The binder, a nanobody, covers a surface made mostly of strands and loops on a DUF2808 domain-containing protein from Prochlorococcus. Hydrophobic and charged side chains lie close together there.

Target sequence: MFKKKLLSAIKKSFFIGFSAFLFGTGSSILAPRTSASPGFFEYQWDPEPGYKRLKYYQSSSERNERSTYYFFLRGKDRKEDIKKLTIAIPDYFKATIKTKKLNLCKVKVGGYTERTRCLENIPSLIEVNDKQTIIDIFPEKPIPFNKDNYAVVMKIFNPRKRGMFQFRALSQNADEIPISTYLGTWNIDVQ

Starting binder: QVQLQESGGGLVQAGGSLRLSCAASGFTFIPDQMGWYRQAPGKEREFVAAITSEGRAAYADSVKGRFTISRDNAKNTVYLQMNSLKPEDTAVYYCAAEIFTKDYFLQYWGQGTQVTVSS

Predicted complex (target, then binder):
Amino acid sequence: MFKKKLLSAIKKSFFIGFSAFLFGTGSSILAPRTSASPGFFEYQWDPEPGYKRLKYYQSSSERNERSTYYFFLRGKDRKEDIKKLTIAIPDYFKATIKTKKLNLCKVKVGGYTERTRCLENIPSLIEVNDKQTIIDIFPEKPIPFNKDNYAVVMKIFNPRKRGMFQFRALSQNADEIPISTYLGTWNIDVQ
Amino acid sequence: QVQLQESGGGLVQAGGSLRLSCAASGFTFIPDQMGWYRQAPGKEREFVAAITSEGRAAYADSVKGRFTISRDNAKNTVYLQMNSLKPEDTAVYYCAAEIFTKDYFLQYWGQGTQVTVSS
């Protein structure tokens, strides 16, 4: 159950005095950033302390183009079974995200000799909020803690504006009342 | 302005104990969740422990039974009592504060405090 909060901080970088990674914030999130992208710069390029970079694949990095994304959660990216997966999306990522264009897969992660592909669709309930800033994914069976690789597959047209967009991954374990654990960030480049 | 300040890190012998503290300031409301993550040299950051504003805690398997997280909502401070420390617990420990709404996830980090466990 979420509390109402008052903080609006996407625009503000708060943390001049802390040195580690950029973005200890919020976005009010956290989120000091700098980029060539439109929007606010206080957190675009250097992650905050504790930032974990997750791998992704995009079939096109070009703005306004159709792209298929694989947001990887590899075996080494998971430390527990995942009962619920949440993706937090910056509100300046202006693309239409439709539930029917999202799915969860067990995947082959591509390399020099093979393309990334979905090996097995994982039945899931998927919800996108009205602002398209939260994607919630409830697999029918928890994503297991093992060596297998999984991905959220997203088919969209890339936004019109180029930039670096931080998609944050959070997991909830199997407990009845969840604690959300930050898994890492897919730092998406749209050119 | 939101700030998280860790303290209590240092050097300790294996089998020893340390207590980390993280004081949060600049929040209008107490964070929904506060916790600890750690990053050892050459490794990726990993979850250690988290606690909700209602006092419910979760732990990484590698620290269960040895570490205890607690929180003082009046002081907006989270603590990590680390007992039976092992050399593999050596890392920079980062405090995190998190606010969840239906529309946004807000996350704030401290600068980190070094914990070194010697054999």

Every structure and outcome here is computed, so each verdict on binding is a prediction from a modeled interface, not a measurement. Numbering is sequential along each chain rather than by an antibody scheme. Each design makes one edit to the baseline, the best binder so far, and only improvements carry forward.

## Design 1

Problem: Binder Gln107, in CDR3, rests against target Tyr182. Classify the prediction for Gln107 to Asp: stronger binder, weaker binder or no change.

Solution: A far weaker binder is predicted, with no reliable pose. The shorter, charged side chain may give up packing that this baseline needs.

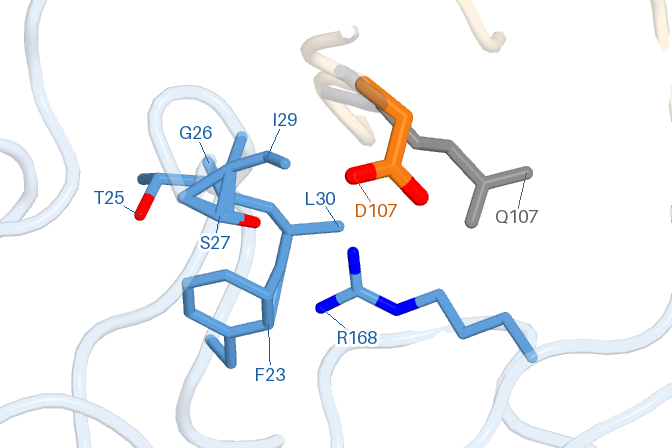
Gln107 to Asp is overlaid on the earlier pose, with the old side chain gray, the new one orange and target residues, including Leu30 and Arg168, blue. In every panel, a dashed line is a polar contact in that particular model; a bond that most other predictions lack is treated as absent in the text.

## Design 2

Problem: Would Gln107 to Lys, at the same contact with target Tyr182, make predicted binding worse or better?

Solution: Far worse, and the model cannot place the binder confidently. Since both charges fare badly in this baseline, losing glutamine may be the shared cost.

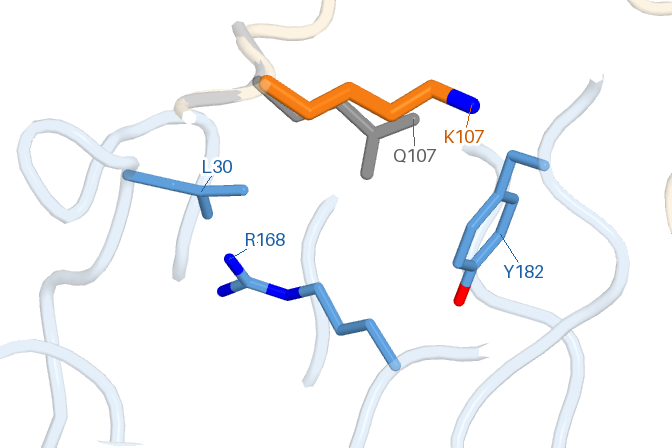
Gln107 to Lys is overlaid on the earlier pose near target Leu30, Arg168 and Tyr182.

## Design 3

Problem: Glu98, in CDR3, only grazes target Ser180 and Tyr182. Would Glu98 to Phe strengthen the modeled grip?

Solution: Yes, and Phe98 joins the baseline. It grazes the same residues, while the pose shifts and binder Trp109 stops packing against target Glu48. These contacts do not explain the gain, though removing a charge beside hydrophobic surface may help.

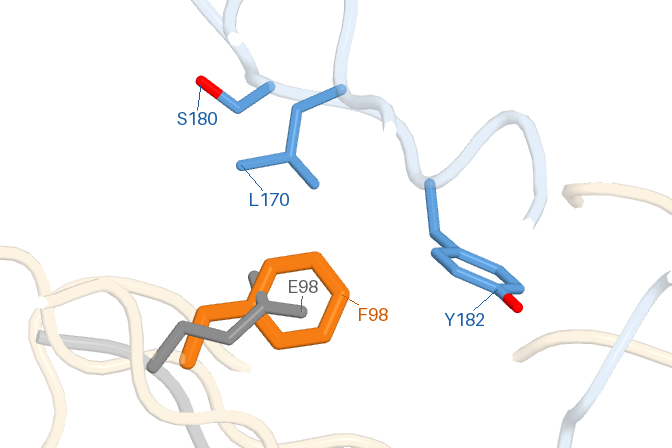
Glu98 to Phe appears beside target Leu170, Ser180 and Tyr182.

## Design 4

Problem: Tyr104, in CDR3, lies against target Asp91 and hydrogen-bonds to it. Is Tyr104 to Ser predicted to bind more strongly, more weakly or equally?

Solution: Much more weakly, with no dependable pose. Serine keeps a hydroxyl but probably cannot reach as far.

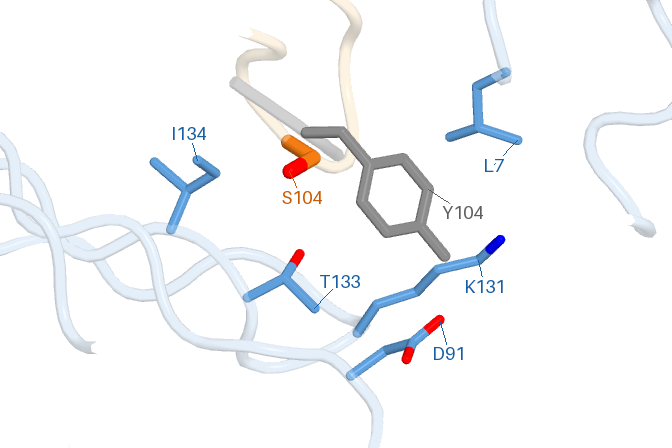
Tyr104 to Ser is overlaid on the earlier pose near target Asp91, Lys131 and Thr133.

## Design 5

Problem: Phe100, in CDR3, presses on target Ser180. Would Phe100 to Trp worsen or improve computed binding?

Solution: It worsens greatly, leaving the pose uncertain. The larger ring system may not fit.

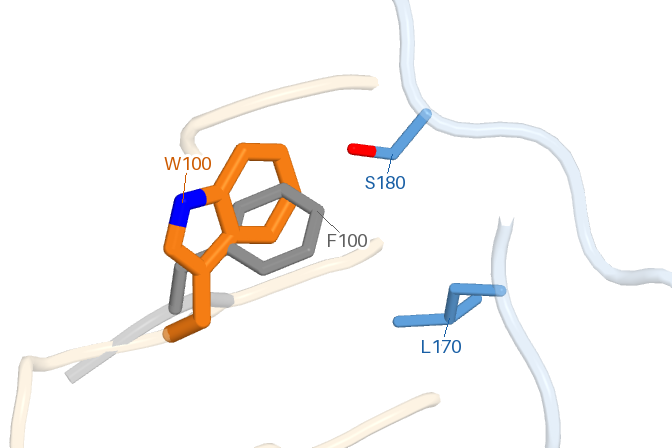
Phe100 to Trp is overlaid on the earlier pose near target Leu170 and Ser180.

## Design 6

Problem: Ala50, in CDR2, touches target Ile179. Would Ala50 to Met tighten the predicted hold?

Solution: No, it loosens sharply. The pose shifts and Met50 finds no steady partner. Binder Phe100 gains contact with target Leu170, but binder Tyr37 loses its hydrogen bond to the backbone of target Tyr182. Methionine's bulk probably displaces the binder.

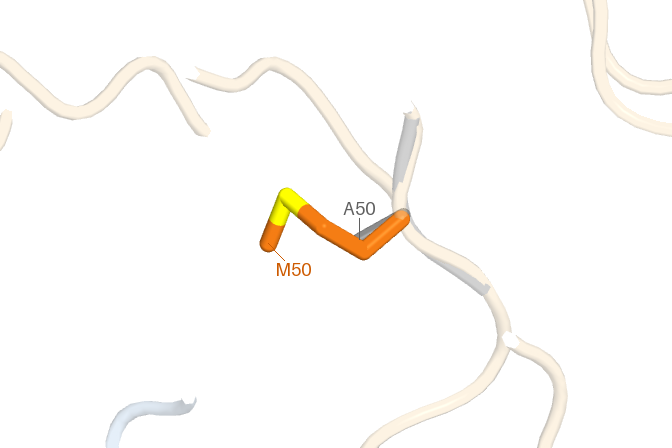
Ala50 to Met is shown with the earlier binder overlaid on the new pose and no target residue close enough to draw.

## Design 7

Problem: Binder Phe100 still meets target Ser180. Sort Phe100 to Val by expected binding: stronger, weaker or unchanged.

Solution: Far weaker, without a trustworthy pose. With tryptophan also disfavored, the site seems to suit phenylalanine's particular size and shape.

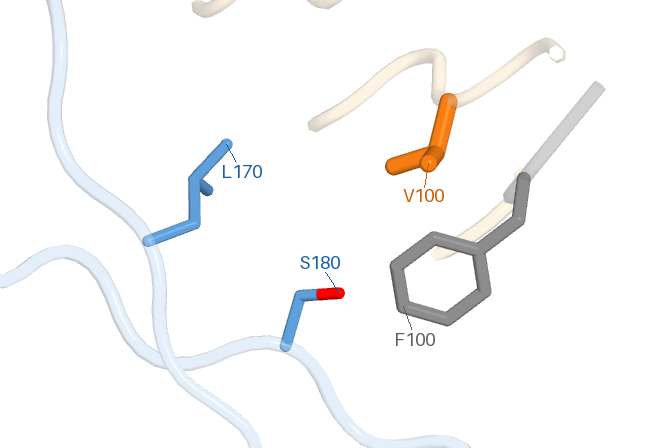
Phe100 to Val appears beside target Leu170 and Ser180.

## Design 8

Problem: Lys102, in CDR3, hydrogen-bonds through its backbone to target Asn129. Would Lys102 to Gly make modeled binding worse or better?

Solution: Much worse, and no clear pose emerges. Glycine can form the same bond, so the contact alone does not explain this; the loop may become too flexible.

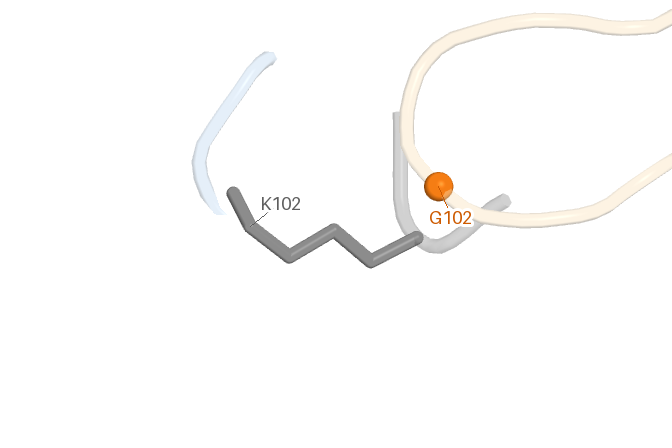
Lys102 to Gly appears with no target residue close enough to draw.

## Design 9

Problem: Asp103, in CDR3, hydrogen-bonds to target Asn129, leans on Lys131 and bonds through its own backbone to Thr133. Would Asp103 to Tyr strengthen the predicted grip?

Solution: No, it weakens greatly, and placement becomes unreliable. A bulky ring probably fits poorly among these polar neighbors.

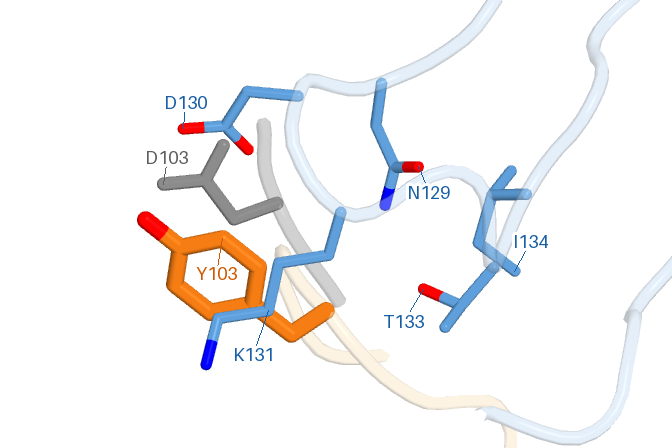
Asp103 to Tyr appears beside target Asn129, Lys131 and Thr133.

## Design 10

Problem: Binder Tyr104 offers target Asp91 both packing and a hydrogen bond. Does Tyr104 to Gln leave predicted binding stronger, weaker or unchanged?

Solution: Far weaker, with no convincing pose. Glutamine and serine can both donate hydrogen bonds, which suggests that the ring's reach and packing matter.

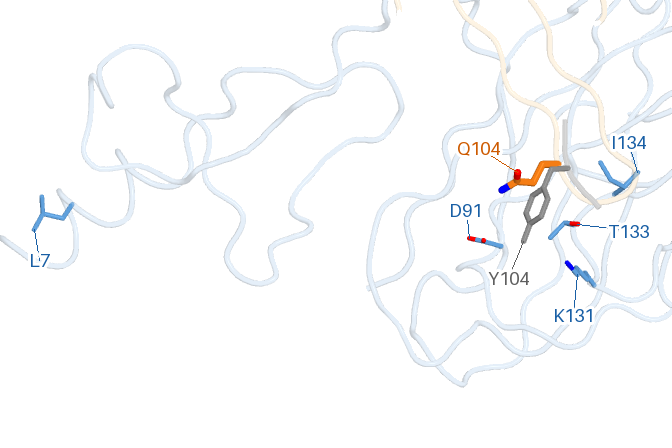
Tyr104 to Gln appears beside target Asp91, Lys131 and Thr133.

## Design 11

Problem: Ala58, in CDR2, sits against target Ile179. Would Ala58 to Gly be worse or better for computed binding?

Solution: Better, and Gly58 enters the baseline. It hardly reaches Ile179, but the pose shifts and binder Phe47 now packs there. Binder Ile99 and Leu106 also meet target Leu6 and Ile10, respectively. Removing the methyl group may let neighboring side chains settle closer.

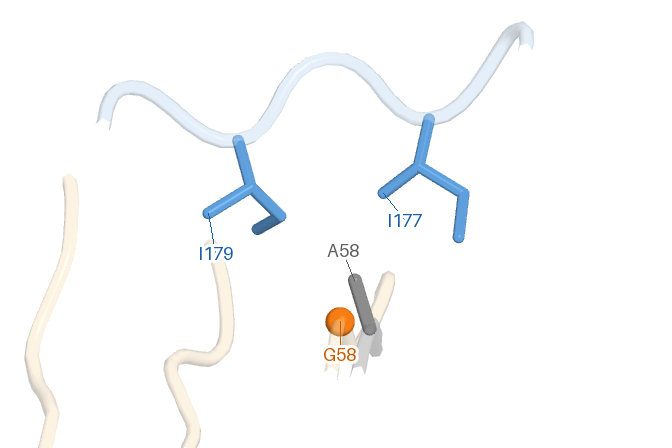
Ala58 to Gly appears beside target Ile177 and Ile179.

## Design 12

Problem: In the new baseline, binder Asp103 still contacts target Asn129, Lys131 and Thr133. Would Asp103 to Tyr tighten the modeled hold here?

Solution: No, it is again far weaker, with the pose unresolved. The shift apparently makes no room for the ring.

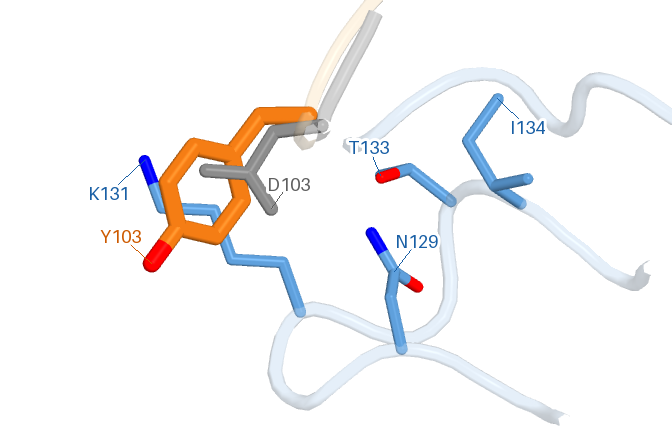
Asp103 to Tyr is overlaid on the earlier pose near target Asn129, Lys131 and Thr133.

## Design 13

Problem: Binder Gln107 now rests on target Arg168 as well as Tyr182. Classify the prediction for Gln107 to Asp here: stronger, weaker or unchanged.

Solution: Stronger, so Asp107 is kept. It forms a salt bridge with Arg168, although binder Ile99, Tyr104 and Leu106 lose their packing with target Leu6, Leu7 and Ile10. The same edit fares badly in Design 1, so Phe98, Gly58 or both probably position the binder for this charge pair.

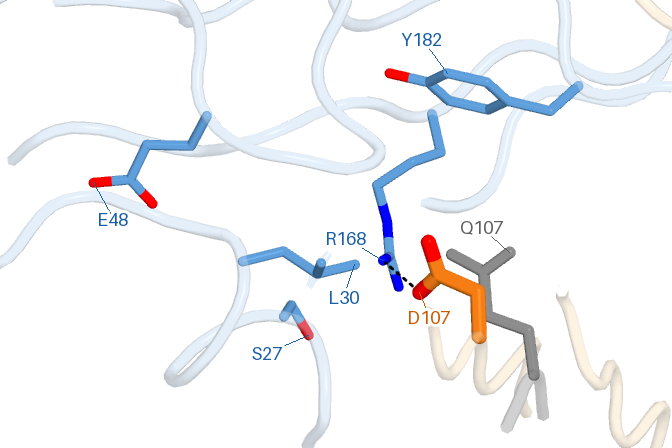
Gln107 to Asp appears beside target Glu48, Arg168 and Tyr182.

## Design 14

Problem: Binder Asp107 pairs with target Arg168. Would Asp107 to Glu worsen or improve expected binding?

Solution: It worsens severely, with no reliable placement. The charge is unchanged, so the extra methylene probably spoils the geometry.

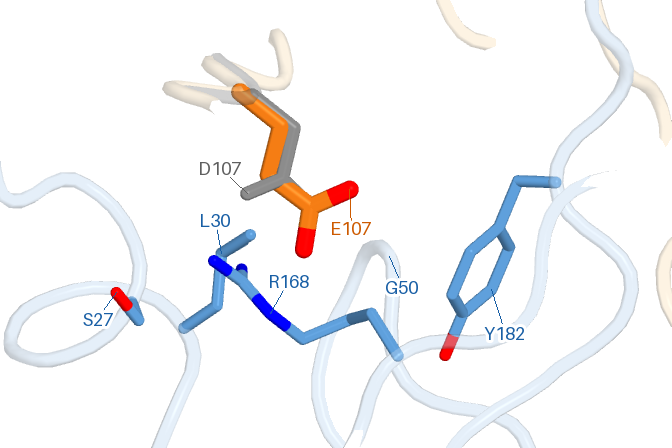
Asp107 to Glu is overlaid on the earlier pose near target Arg168 and Tyr182.

## Design 15

Problem: Binder Asp103 now touches target Lys131 and keeps its backbone bond to Thr133. Would Asp103 to Glu strengthen the predicted grip?

Solution: No, it weakens. Glu103 retains both contacts and adds a bond from its backbone to target Asn129 as the pose shifts. The contacts do not explain the loss, though the longer side chain may strain the fit.

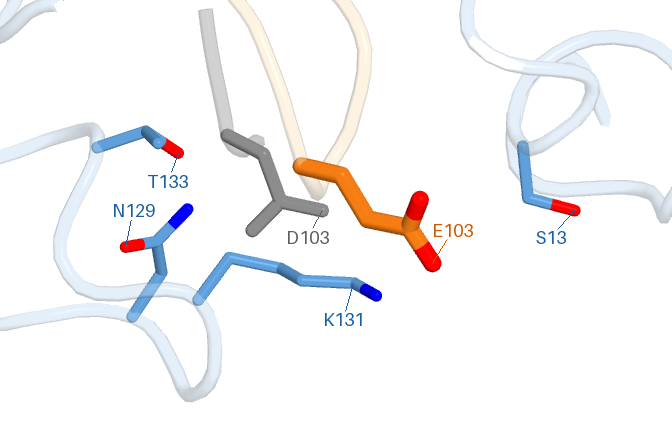
Asp103 to Glu appears beside target Asn129, Lys131 and Thr133.

## Design 16

Problem: At that same contact with target Lys131 and Thr133, is Asp103 to Ser predicted to be stronger, weaker or no different?

Solution: Far weaker, although both contacts survive. In the shifted pose, binder Gln39 bonds to the backbone of target Gly50, and binder Asp107 packs against target Arg168. However, binder Arg56 leaves target Pro178, and binder Phe105 loses its backbone bond to Arg168. Since glutamate costs less, negative charge near Lys131 probably helps.

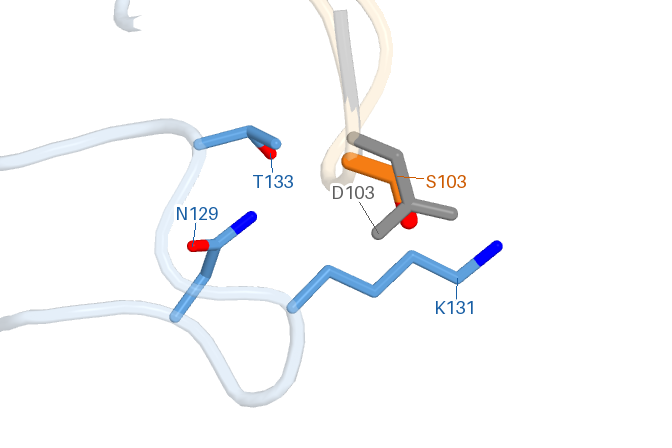
Asp103 to Ser appears beside target Asn129, Lys131 and Thr133.

## Design 17

Problem: Arg56, in CDR2, lies against target Pro178. Would Arg56 to His make modeled binding worse or better?

Solution: Neither appreciably, so the baseline keeps Arg56. Histidine covers the same proline despite a shift in pose, suggesting that this contact needs packing more than charge.

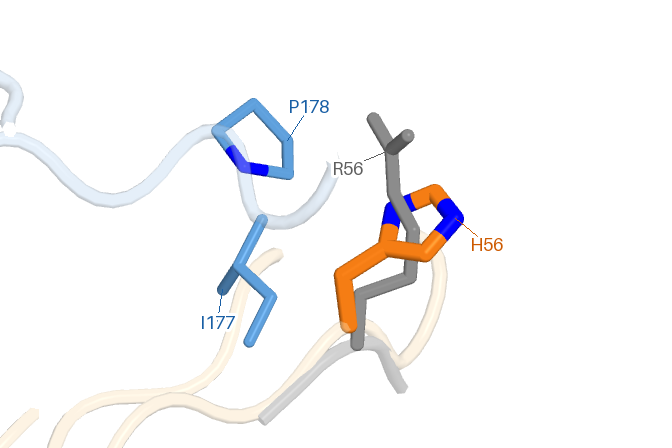
Arg56 to His appears beside target Ile177 and Pro178.

## What the target favors

The best design combines Ala58 to Gly, Glu98 to Phe and Gln107 to Asp. It is predicted to bind far better than the start, with a confidently modeled interface.

Final binder: QVQLQESGGGLVQAGGSLRLSCAASGFTFIPDQMGWYRQAPGKEREFVAAITSEGRAGYADSVKGRFTISRDNAKNTVYLQMNSLKPEDTAVYYCAAFIFTKDYFLDYWGQGTQVTVSS

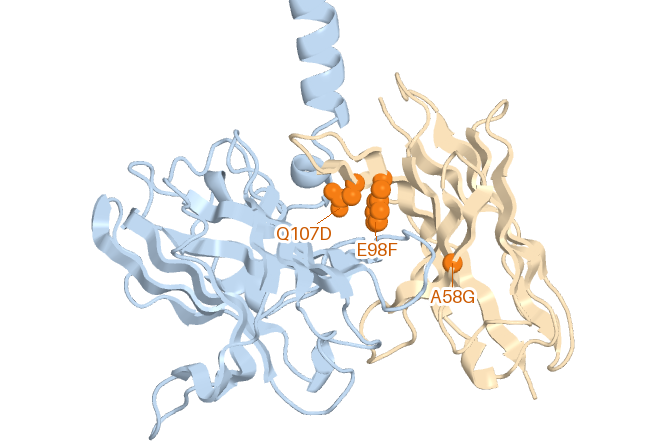
The whole complex shows the target in pale blue and the binder in pale orange, with orange spheres marking side chains that differ from the start.

The predictions favor a CDR3 with closely fitted aromatics: Phe100 against target Ser180, and Tyr104 bonded to target Asp91. They prefer phenylalanine to glutamate at binder position 98. They also favor short acidic side chains, with Asp103 beside target Lys131 and, once the pose allows it, Asp107 paired with target Arg168.

Around target Ile179, small binder residues at 50 and 58 do best. Binder Phe105 covers target Ala88, Arg168 and Leu170, while framework Tyr37, Phe47 and Trp109 cover the target stretch from Ile179 to Tyr182, though no edit tests these four.

The predictions argue against bulk at binder position 50, glycine at 102, replacing the rings at 100 and 104, and lengthening either aspartate.